User: The target is a universal stress protein from Hamadaea, possibly just one domain of it.

Target sequence: MTERLRVILGVHDSLSGLRALRRAVSEARTRAAELHAVRAWMPTAGGYYAPTVRIWESELDAAAKAEIRHAFDTAMGGLPRDVDLRLVTVQALPGPALVEYAYRDDDLLVVGVGRPGRLARLAGRGGTSKYCLNRALCPVLMVPPDRFATECTRLSARDLTRSLGAA

Starting minibinder: MFESDEVEITIFFLGGRTYAIFKKDGKYRVYSVSRDKSGKRVFHDPFNASPDQPDKNDEDNLLGEAENFEEAMKKLEELAKQ

Co-folded model of the target and the binder:
């Protein structure tokens, strides 16, 4: 094999995604691989849309690229300069975008796993990570959130429940 | 080491087809996305061509070049009308 190995990171706007991002950087360094940070976007209307919505495509894509950069800023203070980095945005749902992009069997797909609330626990973790597990053509590294992010999520849900209940 | 030289890729679906816009060093290239033997869509990266598999598909899949994102999108829209 003469092509560079690739580590494909799914970038989500969740507290659980930051640990996955840092792990993906570490994997890319260890493997001397390219790091492809992938973020999907869709218009809120979904599907195909009228030509007048095409101006929004440019803005939505730019916003998605900015979210990738923001994730790196938050997780590690900026883009890693010692990794061959590709910032990738895809007009698709997140799961399909990642599985389609990670098309090589020697890719490594890294995704964060959120912990859903008590009622959603029976259905497992979020839809994107489950989709990747069931459909990916390469190994998938699922990274749980760190302890601090989990505690903040639990405290926020408890606070909201207590507020609604007290009313 | 260049602070603004990372490769940016945008993948769009227009008219039932998939396209990719590659940006590097301020220049934009628009590509059609090919399919592998199983019909799975694959994304070309002209900056990571394999020596054992020369990237002859770059020439066949390159649809145009542009100086900015808006020009690249205009080329995509023109192709989508065909």

Where does the binder sit?

Model: Its first strand pairs with the target strand running from L85 to Q91. Its second helix meets the target helix bearing R54, S58 and D61, and a long loop reaches target E100, Y101 and Y103. All structures and outcomes here are computed, with effects judged from interface scores rather than experiments.

User: What does the first round, M1F+F13Q+S50Q+F69Y, do?

Model: Binder M1 has no steady contact, F13 lies against target V90, Q91 and A92, S50 hydrogen-bonds to target T2, and F69 rests on target S58 and D61. The set is predicted to be tolerated, and the starting design remains the current lead. Q13 keeps only the backbone bond to target Q91, and Y69 loses target D61. The contacts do not explain why these losses cost so little.

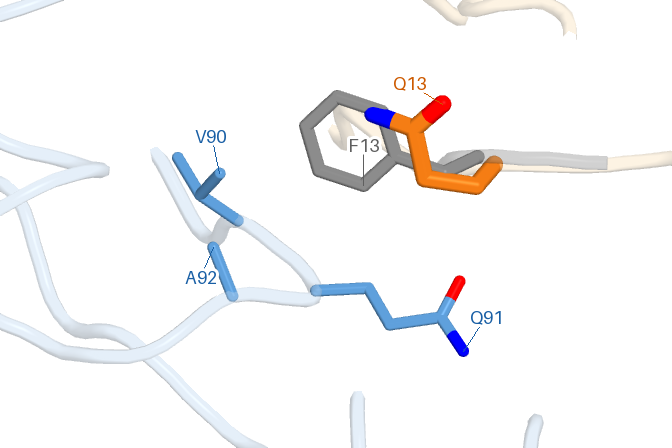
F13Q beside target V90, Q91 and A92, with the old side chain gray, the new one orange and target residues blue. Only one of the repeated predictions is pictured each time, with dashes for its possible hydrogen bonds; the discussion ignores those that don't recur across predictions.

User: And E6K+E8D+I11K+D45P?

Model: Binder E6 and E8 form salt bridges with target R69, I11 touches target V90 and Y101, and D45 pairs with target R86. Predicted binding is far weaker, with no reliable placement. Lysines facing an arginine and a hydrophobic patch are plausible causes.

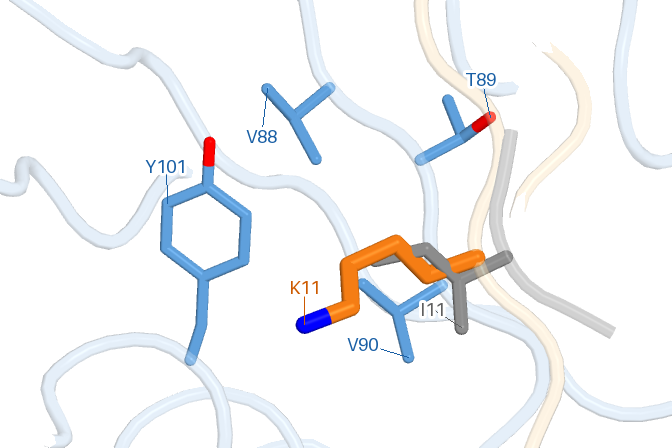
I11K with target V88, T89, V90 and Y101.

User: What about D45E+F69Y?

Model: Binder D45 bridges to target R86, though near the like-charged E34, while F69 covers target S58 and D61. This pair is inferior by the score. E45 loses the bridge and approaches target E3, and Y69 again loses D61. Either could contribute.

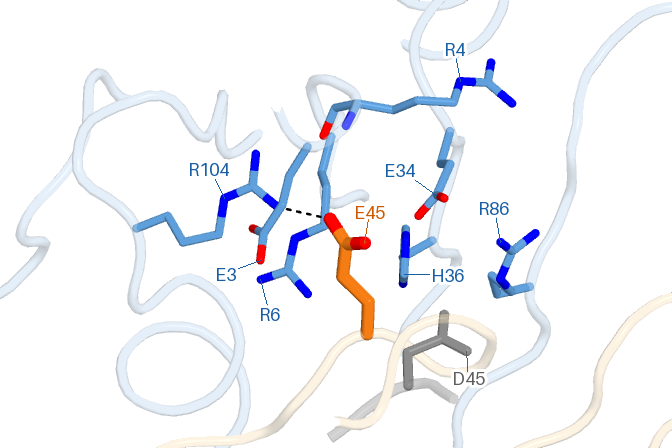
D45E among target E3, E34 and R86.

User: How does E6D+D36N+R41P+M73L fare?

Model: Binder E6 bridges to target R69 and touches L79 and L87. D36 has no steady partner, R41 grazes target E100 and Y103, and M73 grazes target E57. Predicted binding is stronger, making this the current lead. D6 keeps the bridge, binder F13 gains target E100, and binder E70 gains target S58. Proline may stiffen the loop and leucine may seat the helix better, but no replacement is tested alone.

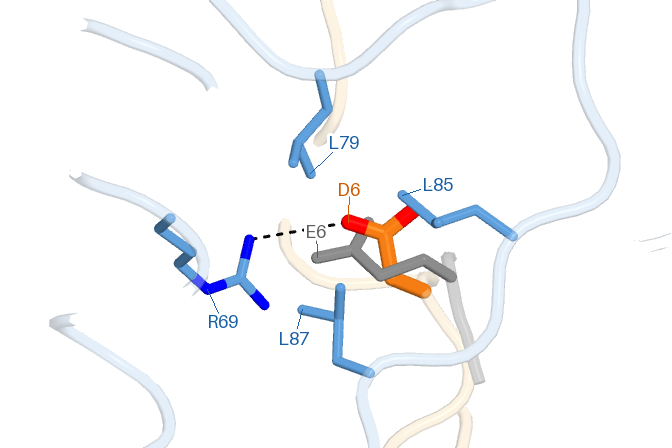
E6D near target R69, L79 and L87.

User: What happens with K40R+G64A?

Model: Binder K40 leans on target L137, and G64 lies away from the interface. The pair is predicted to be advantageous and joins the current lead. R40 keeps L137, and binder K74 gains target R54. Arginine offers a broader surface and alanine may steady its strand, though their effects cannot be separated.

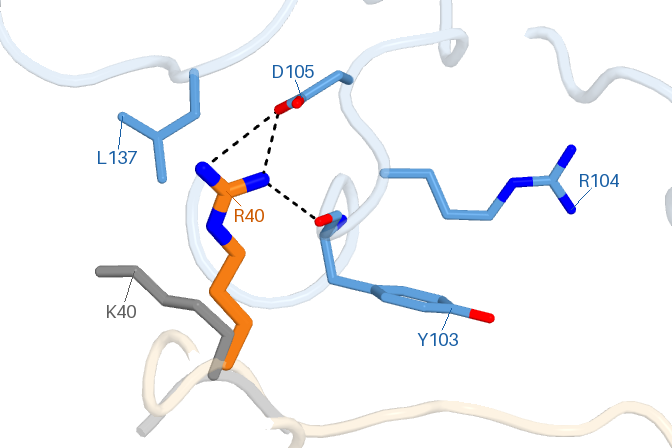
K40R near target Y103, D105 and L137.

User: And R35K+D60S?

Model: In the current lead, binder R35 forms a salt bridge with target E100, while D60 has no steady contact. Predicted binding is essentially unchanged, so the lead stays. K35 loses the bridge and binder P41 slips off E100, suggesting that these contacts are dispensable.

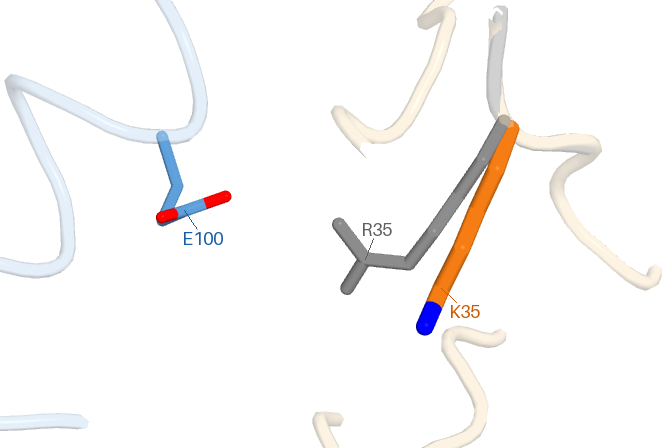
R35K beside target E100.

User: What of H44D+D60S?

Model: Neither binder residue touches the target steadily. The result is level by the score and is not carried forward. D44 hydrogen-bonds to target Y103 but nears the acidic E3, and binder R35 loses its bridge. Gains and losses may cancel.

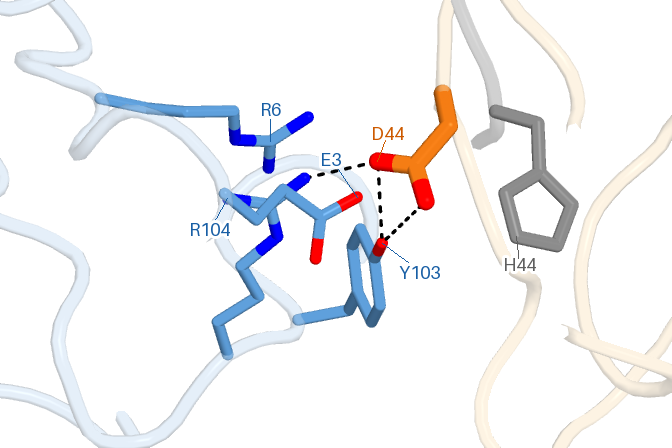
H44D with target E3, R6 and Y103.

User: Next is E8S+R35A+F43H+H44K.

Model: Binder E8 bridges to target R69 and lies along K65 and L87. R35 pairs with target E100, F43 nestles against target Y101 and Y103, and H44 is free. The combination is predicted to be severely damaging, leaving no trustworthy complex. Since the R35 bridge seems expendable, suspicion falls more on the other replacements, especially the loss of E8.

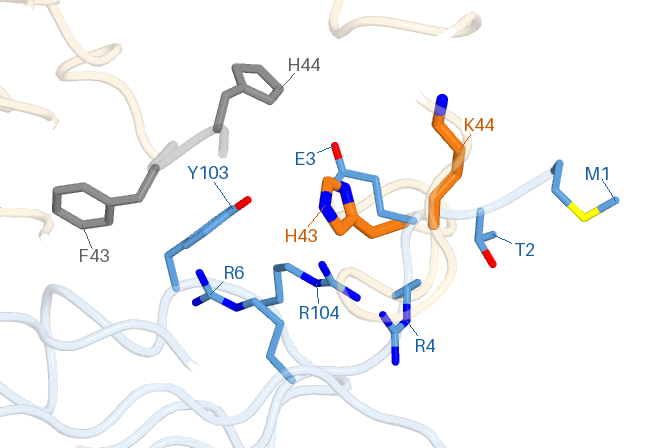
F43H+H44K laid onto the earlier pose, near target E3, R6 and Y103.

User: How about I11W+F43K+F69E+K74R?

Model: Binder I11 touches target V90, F43 the target tyrosines, F69 target S58 and D61, and K74 target R54. Predicted binding is weaker. The binder shifts, and W11 reaches target E100 and Y101 while binder F13 loses V90, A92 and E100. K43 turns to target E3, and E69 only brushes S58. The tryptophan may crowd out its neighbor.

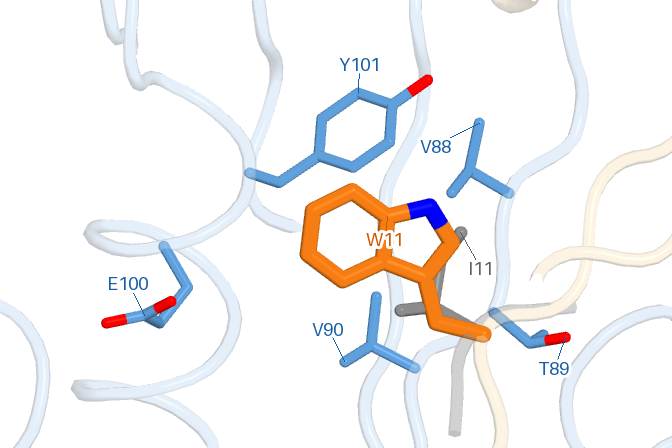
I11W against target V90, E100 and Y101.

User: And R35Y+F69L?

Model: These replace the binder's bridge to target E100 and its ring over target S58 and D61. The variant is inferior by the score. Y35 finds no partner, L69 keeps both contacts, and binder F13 loses target A92 and E100. Leucine may fill the space less well, but the cause is not isolated.

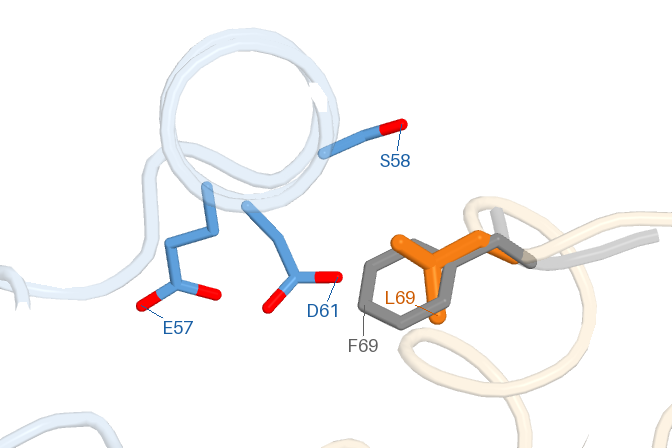
F69L beside target E57, S58 and D61.

User: What does R40Q+F43K+D45E+E77I do?

Model: Binder R40 touches target L137, F43 the target tyrosines, and D45 target R86. E77 bridges to target R54, close to the acidic E57. The set is predicted to be tolerated, without displacing the current lead. In a shifted pose the loop largely lets go, while I77 meets target V53, R54 and I55, and binder F12, F13 and L14 reach target V53, Y49 and T52, respectively. This new packing probably compensates.

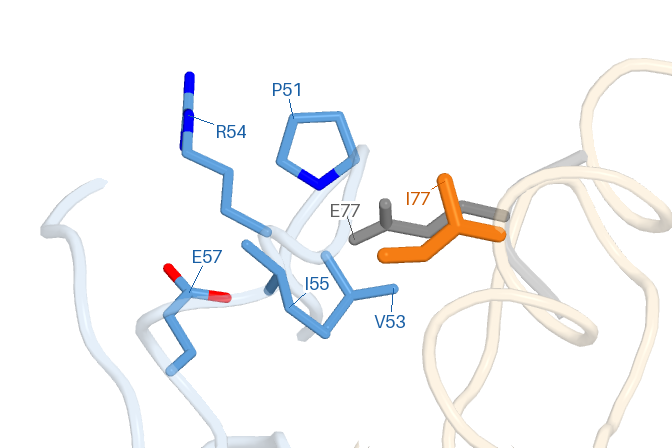
E77I with target V53, R54 and I55.

User: And I9F+T10P+D45F+L73Q?

Model: Binder I9 pairs through its backbone with target L87 and T89, and T10 hydrogen-bonds to target D61, K65 and T89. D45 bridges to target R86, and L73 lies on target R54 and E57. Predicted binding is much weaker, and no dependable pose emerges. Proline lacks a backbone NH and could distort the paired strand, though the other replacements may also hurt.

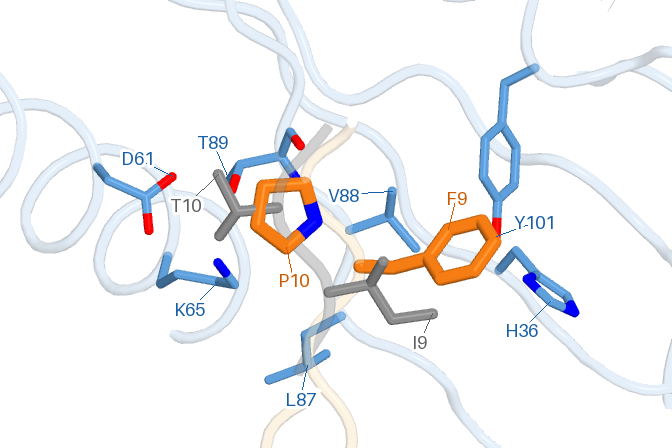
I9F+T10P laid onto the earlier pose, by target D61, K65, V88 and T89.

User: What about F13T+Q53N?

Model: Binder F13 covers target V90, A92 and E100, and Q53 touches target M1. The pair is predicted to be damaging. T13 merely grazes target Q91, N53 loses its contact, and the binder's second helix loosens. Lost aromatic packing may contribute, but F13Q was tolerated in another combination, so the ring is not clearly essential.

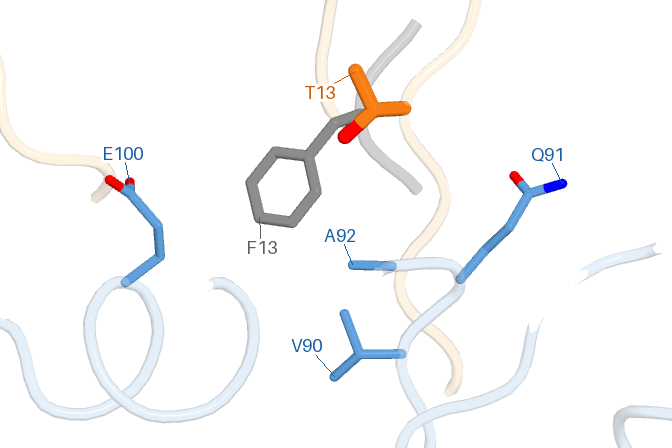
F13T near target V90, Q91, A92 and E100.

User: How does D6G+F43Q+H44F+K74L compare?

Model: Binder D6 bridges to target R69, F43 meets the target tyrosines, H44 is free, and K74 rests on target R54. This design is far inferior by the score. The pose moves, and G6, Q43 and F44 have no steady contacts, although L74 retains R54. Losing a salt bridge and aromatic packing together may be too much.

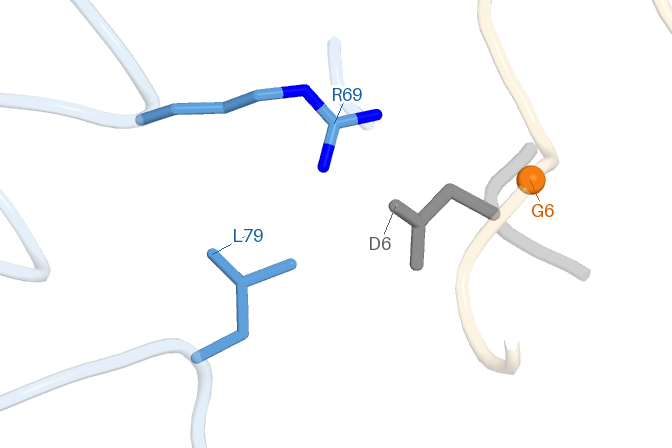
D6G beside target R69 and L79.

User: And T10I+R40K+P41R+D45N?

Model: Binder T10 hydrogen-bonds to target D61, K65 and T89, while R40, P41 and D45 meet target L137, E100 and R86, respectively. Predicted binding is far weaker, with the binder's position unresolved. Positions 40 and 41 simply revert to their starting residues, so the likelier causes are the hydroxyl lost at 10 and the charge lost at 45.

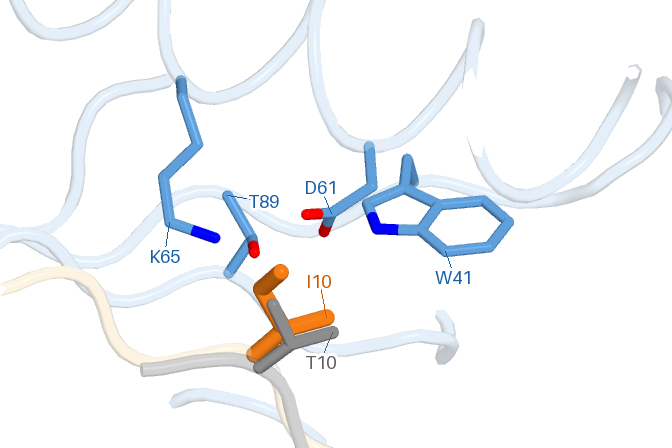
T10I laid onto the earlier pose, among target W41, D61, K65 and T89.

User: What of E8W+T10Y+I11Q+Q53H?

Model: Binder E8 pairs with target R69, T10 bonds to target D61, K65 and T89, I11 touches target V90, and Q53 touches target M1. The set is predicted to be highly damaging, with no credible docking. Bulky rings probably fit poorly beside the target helix, and glutamine puts a polar group against valine.

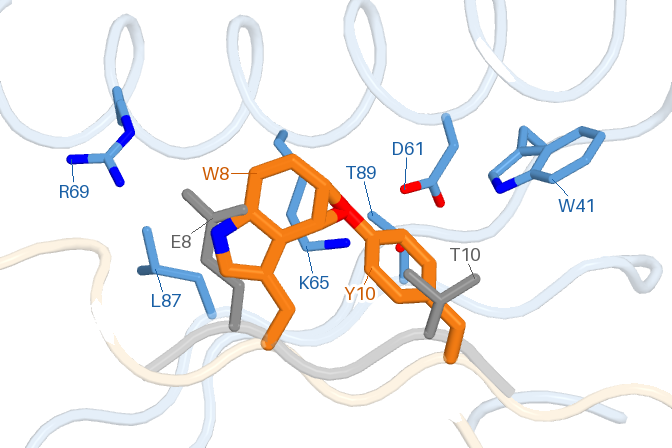
T10Y+E8W laid onto the earlier pose, near target D61, K65, R69 and T89.

User: And M1L+I11F?

Model: Binder M1 has no steady partner, while I11 pairs with target T89 and Q91 and touches V90. Predicted binding is much weaker. F11 keeps the backbone bonds and adds target V88 and Y101, but binder F13 loses V90, A92 and E100, just as with W11. Since L1 also makes no steady contact, crowding by the ring at 11 is the likely reason.

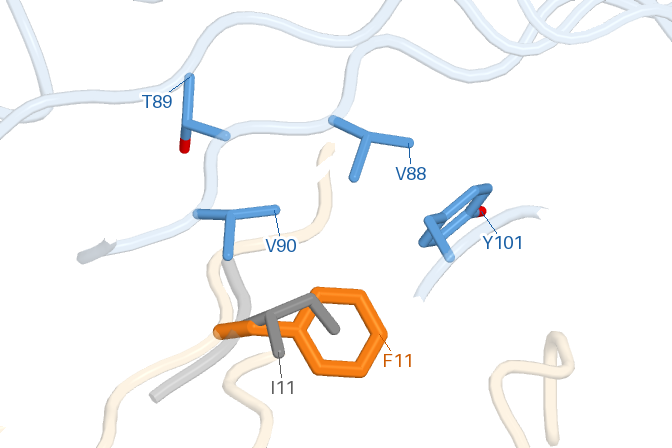
I11F against target V88, V90 and Y101.

User: Which design is best overall?

Model: The lead from round five, carrying E6D+D36N+K40R+R41P+G64A+M73L. Its predicted binding is stronger than the starting design's, and its interface is modelled with confidence.

Final sequence: MFESDDVEITIFFLGGRTYAIFKKDGKYRVYSVSRNKSGRPVFHDPFNASPDQPDKNDEDNLLAEAENFEEALKKLEELAKQ

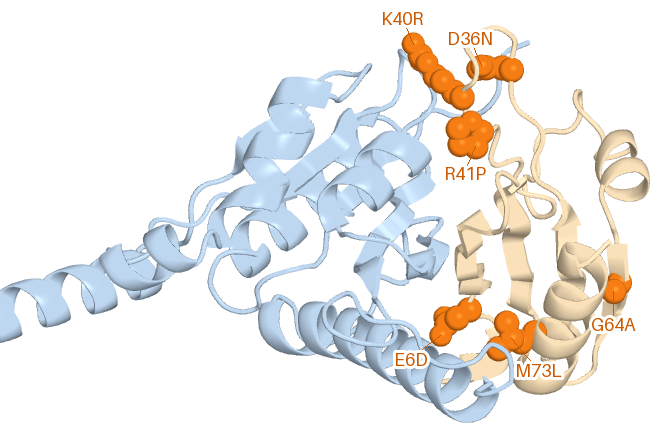
The final complex, with the target pale blue, the binder pale orange and side chains that differ from the start as orange spheres.

User: So what does this target want from a binder?

Model: The predictions favor a strand, binder positions 7 to 11, paired backbone to backbone with target L87 to Q91. They favor acids at 6 and 8 facing target R69, a small hydrogen-bonding threonine at 10, and isoleucine at 9 and 11, with room for F13 over target V90 and A92.

Around that strand, the best design places binder F43 on the target tyrosines, D45 at target R86, R40 at target L137, and F69 and L73 on the target helix. These loop contacts appear negotiable when other packing replaces them, and the bridge from binder R35 seems optional.

The predictions argue against rings or polar side chains at 11, proline or bulk at 10, and removing the acids facing target R69. Because every round combines replacements, these preferences remain inferences.